# A nanobody at the twin tryptophans of a KTSC domain

A loop tryptophan, the second of an adjacent pair, was the landmark of this site on a bacterial KTSC domain-containing protein. The structures and binding effects described here, however plausible, were all predicted and never measured.

Target sequence: MEQIINGLKYDTERAALVATDRWWDGQNFERNGRNTYLYRTKAGRFFVHRTSLRQGERDHIEPVSPDDARQYYEDLPEHEMTYAEAFGDEAPEA

Starting nanobody: QVQLVESGGSLVQPGGSLRLSCAASGRTDIIIVTGWFRQAPGKEREFVAAISGSGTRTNYADSAKGRFTLSRDNTKNTVYLQMNSLKPDDTAVYYCAALTADKVSRNLEDNFYWGQGTQVTVSS

Backbone model:
């Protein structure tokens, strides 16, 4: 999926997948067919791709700030890269 | 954009063991779930087992529970299905499938990339 937003091209086929909540348990998709995917572009920008299998709901792309991207990373259960790979730093120890 | 190659299918005796492999290539970074399905002659394709990309979630069909175990080797982009206590009813073509971020469809099978299959035969 590709969208131009505020003069920038965001493309799920060219960006790296960072995190998602998508799961399939052998019978059903989680979240009633609604899923969120966090991507990082080659230029280091973040966006989310929201998908829905529900009638009348549409897919869309939303650019997000680095701080919002970190929050998505914390909230999404499946990580395709480490925090350091995604953001260039480690999360501080508590 | 993802290619899957199954291997390890063989002829085994009842009670035997076999390990199947699924090697992924291409855009392996978008693989969210890797699963195994099987299809016996004259039957519909059925789910066997699935594992998340992180390896933290697994699920098994009732027919596989306690006998089959998924594992993964992240360094090789490979998922393994260890099959123990094999029965004649386990005879089927076993398919690897990958649920990926670039395929979202109301049709279940269109959400996956599929391998070509590997034959498992369990006969006395």
């Amino acid at each position: 999926m590709e969208q131009i937003i505020n003069g920038l091209k965001y493309d799920t086929e060219r960006a790296a997948l960072v995190a998602t909540d998508r799961w399939w348990d052998g019978q059903n998709f989680e979240r009633n067919g609604r899923n969120t995917y966090l991507y990082r572009t080659k230029a280091g920008r973040f966006f989310v791709h929201r998908t829905s299998l529900r009638q009348g709901e549409r897919d869309h792309i939303e650019p997000v700030s680095p701080d919002d991207a970190r929050q998505y990373y914390e909230d999404l259960p499946e990580h395709e890269m480490t925090y350091a790979e995604a953001f260039g730093d480690e999360a501080p120890e508590a | 954009q993802v290619q899957l190659v199954e291997s390890g299918g063989s002829l085994v005796q009842p009670g035997g063991s076999l390990r199947l492999s699924c090697a992924a290539s291409g855009r392996t970074d978008i693989i969210i779930v890797t699963g195994w399905f099987r299809q016996a002659p004259g039957k519909e394709r059925e789910f066997v087992a699935a594992i998340s990309g992180s390896g933290t979630r697994t699920n098994y069909a009732d027919s596989a529970k306690g006998r089959f175990t998924l594992s993964r080797d992240n360094t090789k982009n490979t998922v393994y299905l260890q099959m123990n206590s094999l029965k004649p009813d386990d005879t089927a073509v076993y398919y690897c499938a990958a649920l990926t971020a670039d395929k979202v469809s109301r049709n279940l099978e269109d959400n996956f990339y599929w391998g070509q299959g590997t034959q498992v035969t369990v006969s006395s």

Numbering runs sequentially along each chain, without an antibody scheme. Every swap was made in the nanobody, and each mutant was built from and compared with the working design, the best so far.

## The flanks of the site

The first mutant was R27→K/A50→S/K103→F/N111→D. Binder R27 had hydrogen-bonded to the backbone of target E13 and A15, A50 had grazed the target's tryptophans, W23 and W24, and K103 (through its backbone) and N111 had bonded to target R22. Predicted affinity was far lower. No reliable pose emerged, leaving the cause unresolved.

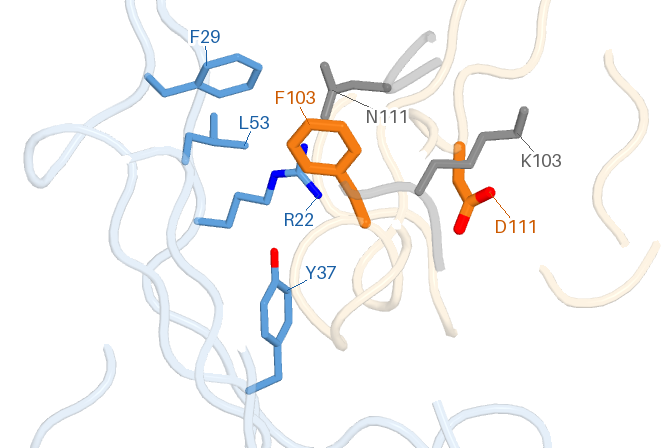
K103→F/N111→D laid onto the earlier pose near target R22 and F29, with old side chains gray, new ones orange and target residues blue. Only one of the repeated predictions is pictured each time, with dashes for its possible hydrogen bonds; only those that persist from model to model count as bonds in the text.

S54→Y/V104→Y replaced a CDR2 serine bonded to target E78 and a CDR3 valine resting on target T51 and L53. Predicted affinity rose, and this became the working design. Y54 lay against target E80, while Y104 kept the valine's partners and added packing and a hydrogen bond to target D59. The longer reach of the rings may have outweighed the lost bonds to E78, though neither swap was tested alone.

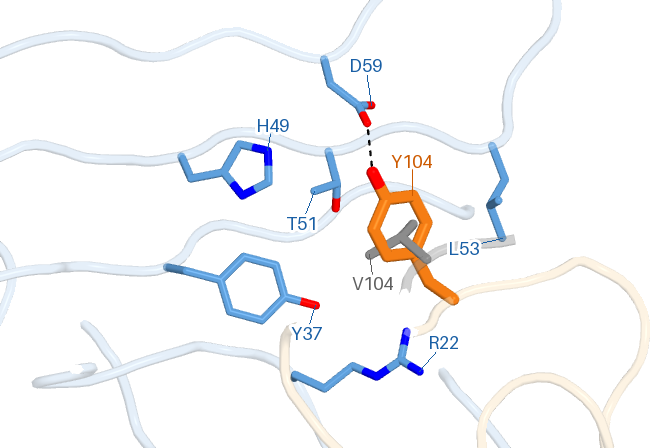
V104→Y beside target T51, L53 and D59.

## The tryptophan loop and its surroundings

G35→Y put a side chain at a CDR1 position that had made no lasting contact. It was expected to enhance affinity and was carried forward. Y35 settled against target W24 and hydrogen-bonded to its backbone, probably filling space that glycine had left empty. Binder A50 also gained contact with target W23, and R57 recovered a salt bridge to target E30 lost in the previous mutant.

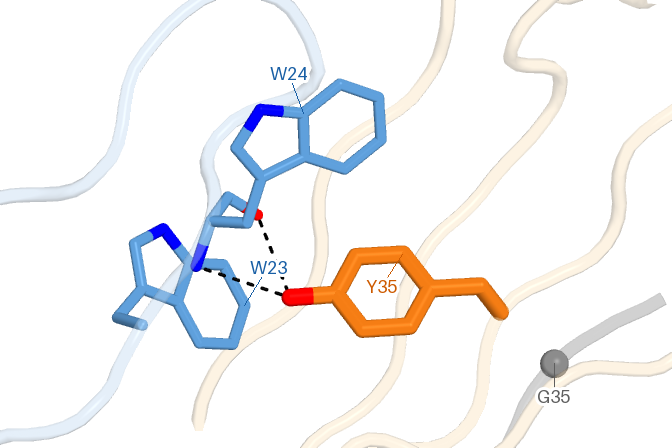
G35→Y beside target W23 and W24.

In I31→H/L99→P, the isoleucine had only brushed target E80, whereas the leucine had leaned on target R22 and F29. Predicted affinity fell sharply. The complex could not be modelled with confidence; proline may have distorted the base of CDR3, but its effect was not isolated.

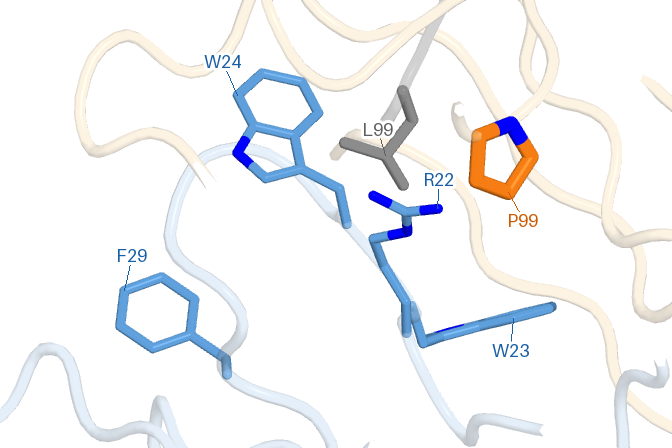
L99→P near target R22, W23 and F29.

V33→E/R57→Y changed two residues lying against target W23, with R57 also forming salt bridges to target E30 and E78. The pair was expected to reduce affinity greatly. No dependable pose was found, but removing a positive charge and adding a negative one plausibly suited this acidic neighborhood poorly.

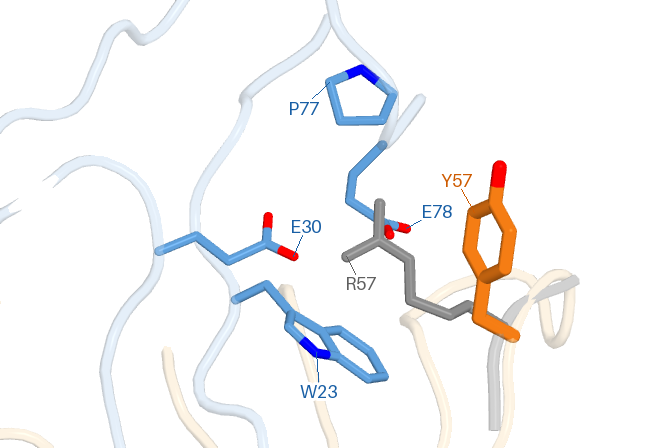
R57→Y laid onto the earlier pose near target W23, E30 and E78.

Next came N59→I/R106→Q/N111→S/F112→Y. Binder N59 and R106 had bonded to the backbone of target D25 and L53, respectively; N111 had engaged target R22 and F29, and F112 had met target W24. Predicted affinity was much lower. With the binding geometry uncertain, no single swap could be blamed.

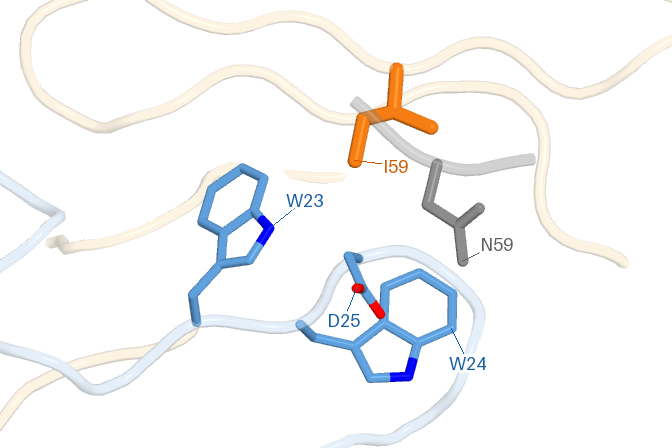
N59→I near target W24 and D25.

D29→S/V33→T/Y35→G/Y54→S undid two earlier swaps and added two others. Binder D29 had skimmed target L17 and E80, V33 had touched W23, Y35 had held W24, and Y54 by now spanned target H79, E80 and M81. The mutant had lower predicted affinity. T33 found a bond to the target W24 backbone, but G35 and S54 offered little contact, suggesting that the new bond could not replace the rings.

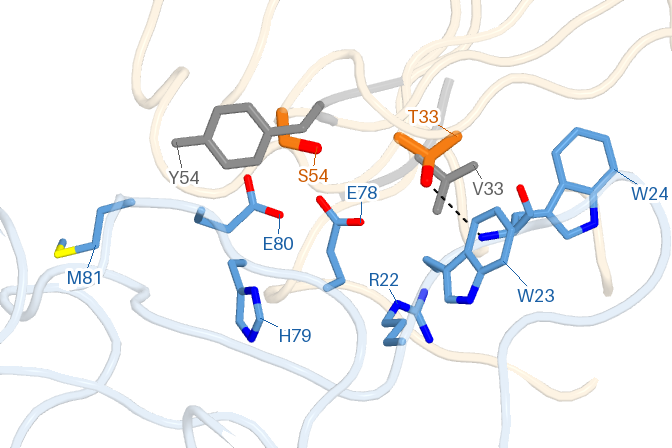
Y54→S/V33→T near target W23, W24 and E78 through M81.

L108→E introduced a charge where CDR3 had rested on target W24 and F29. Predicted affinity was essentially unchanged, and the swap was not kept. The glutamate still lay along W24 and hydrogen-bonded to it, as an indole NH allows, perhaps offsetting the leucine's lost contact with F29.

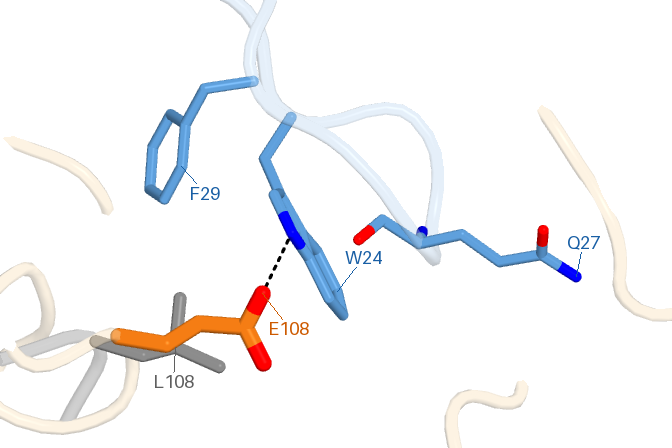
L108→E beside target W24 and F29.

I31→F/Y35→S/S105→D/L108→N altered two marginal residues, I31 near target E80 and S105 near target L53, along with two that lay against target W24. A large drop in affinity was predicted. F31 remained peripheral, S35 hardly reached W24, and D105 and N108 made no sustained contact. Uncovering the tryptophan was a likely contributor.

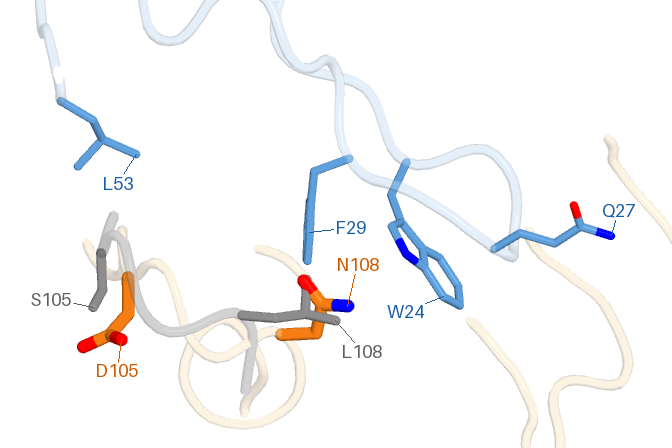
L108→N/S105→D near target W24, F29 and L53.

R27→Q/Y35→S replaced an arginine now only loosely touching target E13 and A15, and the tyrosine on target W24. This was expected to reduce affinity substantially. Q27 lost touch with the target, and S35 hydrogen-bonded to W24 without covering it. As with the other small residues at position 35, the missing ring probably mattered.

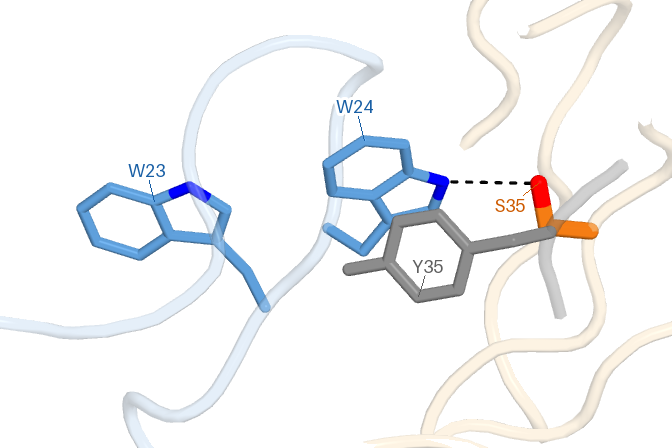
Y35→S beside target W23 and W24.

V33→I added one carbon to a residue in contact with target W23. Predicted affinity declined. I33 kept that contact and reached target E78, while binder A50 lost its hold on W23. Crowding was possible, but the contacts did not clearly explain the decline.

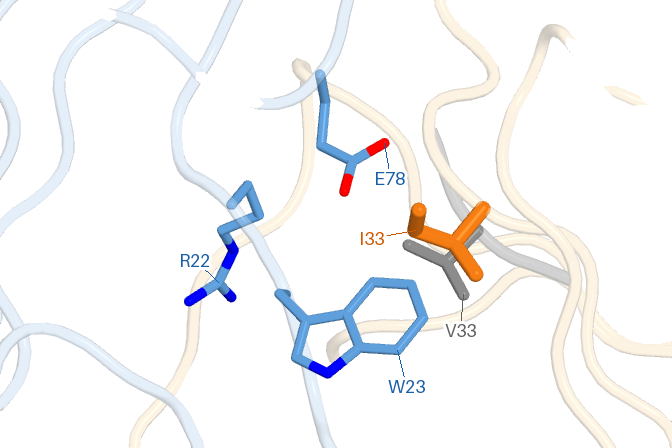
V33→I near target R22, W23 and E78.

## The rim and the R22 region

S105→A removed a hydroxyl from a residue that just grazed target L53. Predicted affinity stayed about level, and the working design was retained. Alanine sat just as loosely, suggesting that the hydroxyl contributed little.

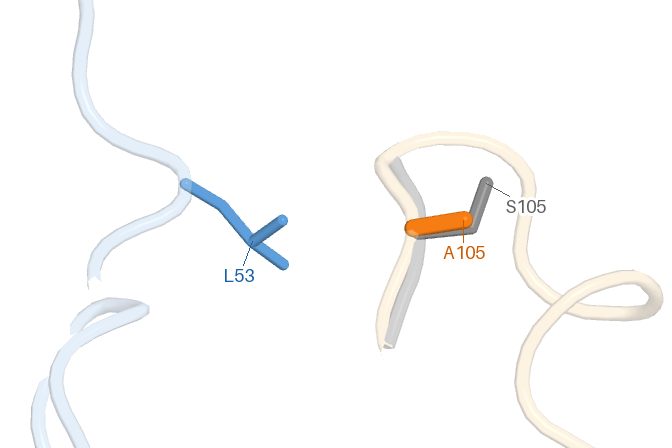
S105→A beside target L53.

S52→Y/Y54→M changed a serine lightly touching target W23 and E78, and the tyrosine across target H79 to M81. The mutant's predicted affinity was far lower. It gave no trustworthy pose; a ring may not have fitted at position 52, or methionine may have replaced tyrosine poorly.

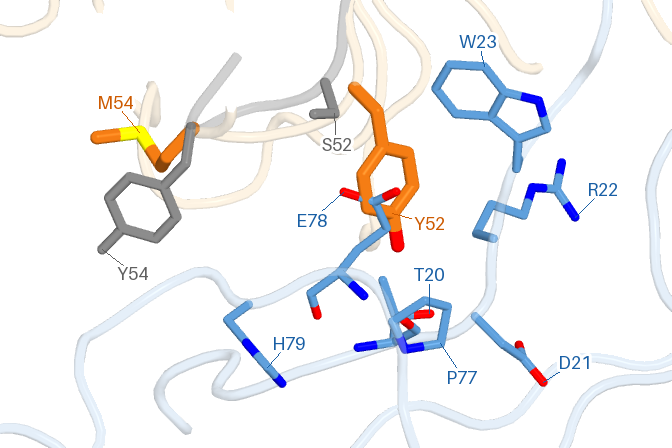
Y54→M/S52→Y laid onto the earlier pose near target W23, E78 and H79.

In D29→G/I32→P/S52→R/L108→W, binder D29 and S52 had made only glancing contacts, whereas I32 had pressed against target T20, R22 and E78, and L108 against target W24 and F29. Together the swaps were expected to reduce affinity severely. The nanobody could not be placed reliably, and both altered CDR1 shape and added bulk were possible causes.

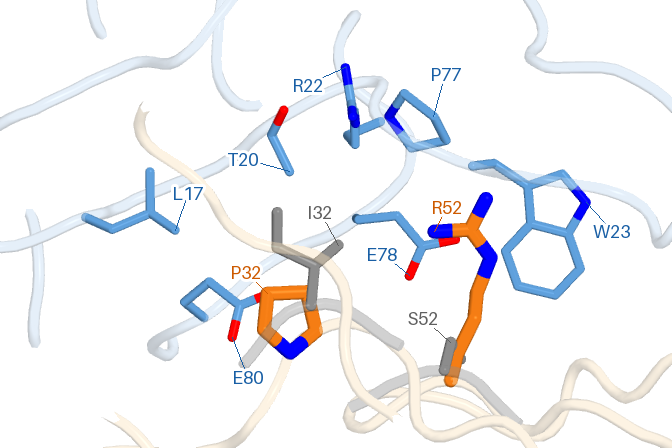
I32→P/S52→R laid onto the earlier pose near target T20, R22, W23 and E78.

D29→S/G53→H/R106→S/L108→E involved the peripheral aspartate, a glycine without steady contact, the arginine bonded to target L53, and the leucine on target W24 and F29. Predicted affinity was higher, and all four swaps entered the working design. H53 met target E80, E108 bonded to target W24, and binder R27 bonded to the backbone of target T12 and A15, while S29 and S106 made only slight contact. Since L108→E alone had been neutral, the gain probably involved the other swaps, perhaps through the added histidine contact or the repositioned R27.

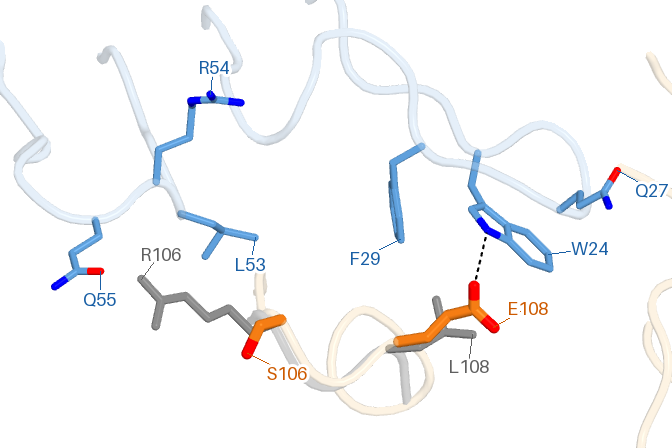
L108→E/R106→S near target W24, F29 and L53.

L99→Q made a polar residue of the leucine nestled among target R22, W23 and F29. Predicted affinity dropped steeply. Of those partners Q99 kept only R22, and binder R57 lost its salt bridge to target E30. An amide was probably a poor match for the two aromatic rings.

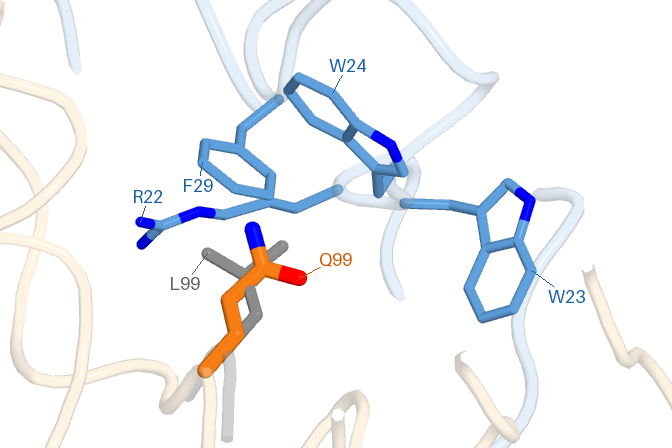
L99→Q near target R22, W23 and F29.

## The interface as a whole

The best design carried D29→S/G35→Y/G53→H/S54→Y/V104→Y/R106→S/L108→E. Its interface was modelled with confidence, and its predicted affinity was far higher than that of the starting nanobody.

Final nanobody: QVQLVESGGSLVQPGGSLRLSCAASGRTSIIIVTYWFRQAPGKEREFVAAISHYGTRTNYADSAKGRFTLSRDNTKNTVYLQMNSLKPDDTAVYYCAALTADKYSSNEEDNFYWGQGTQVTVSS

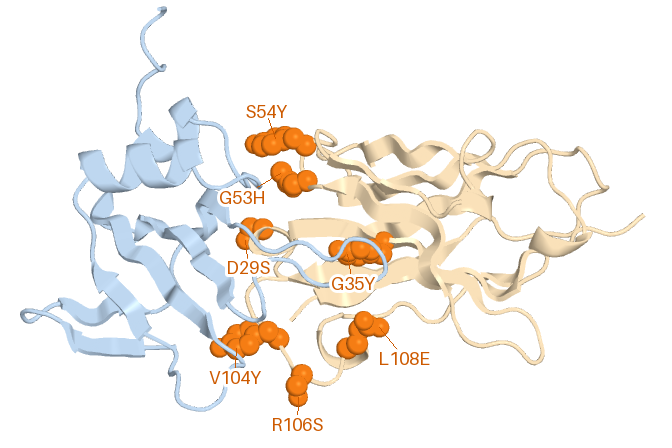
The final complex, with the target pale blue, the nanobody pale orange and the side chains that differ from the start as orange spheres.

Above all, the predictions favored covering the target's aromatic loop. The clearest single-swap evidence supported tyrosine at binder position 35 against target W24, leucine at 99 against target W23 and F29, and valine over isoleucine at 33. Binder F37, F47 and F112 also surrounded W24, while position 108 accepted either leucine or a hydrogen-bonding glutamate.

At the flanks, the predictions favored tyrosines at binder positions 54 and 104, gained as a pair, reaching target H79 to T82 and target T51, L53 and D59. Binder H53 and the polar contacts of R57, N59 and N111 belonged to the best design, though their separate worth was untested. Position 105 tolerated serine or alanine.

The predictions argued against shrinking binder Y35 or making L99 polar. Less certainly, because these came only in combinations, they disfavored proline at 32 or 99, bulk at 52, and loss of the positive charge at 57 beside target E30 and E78.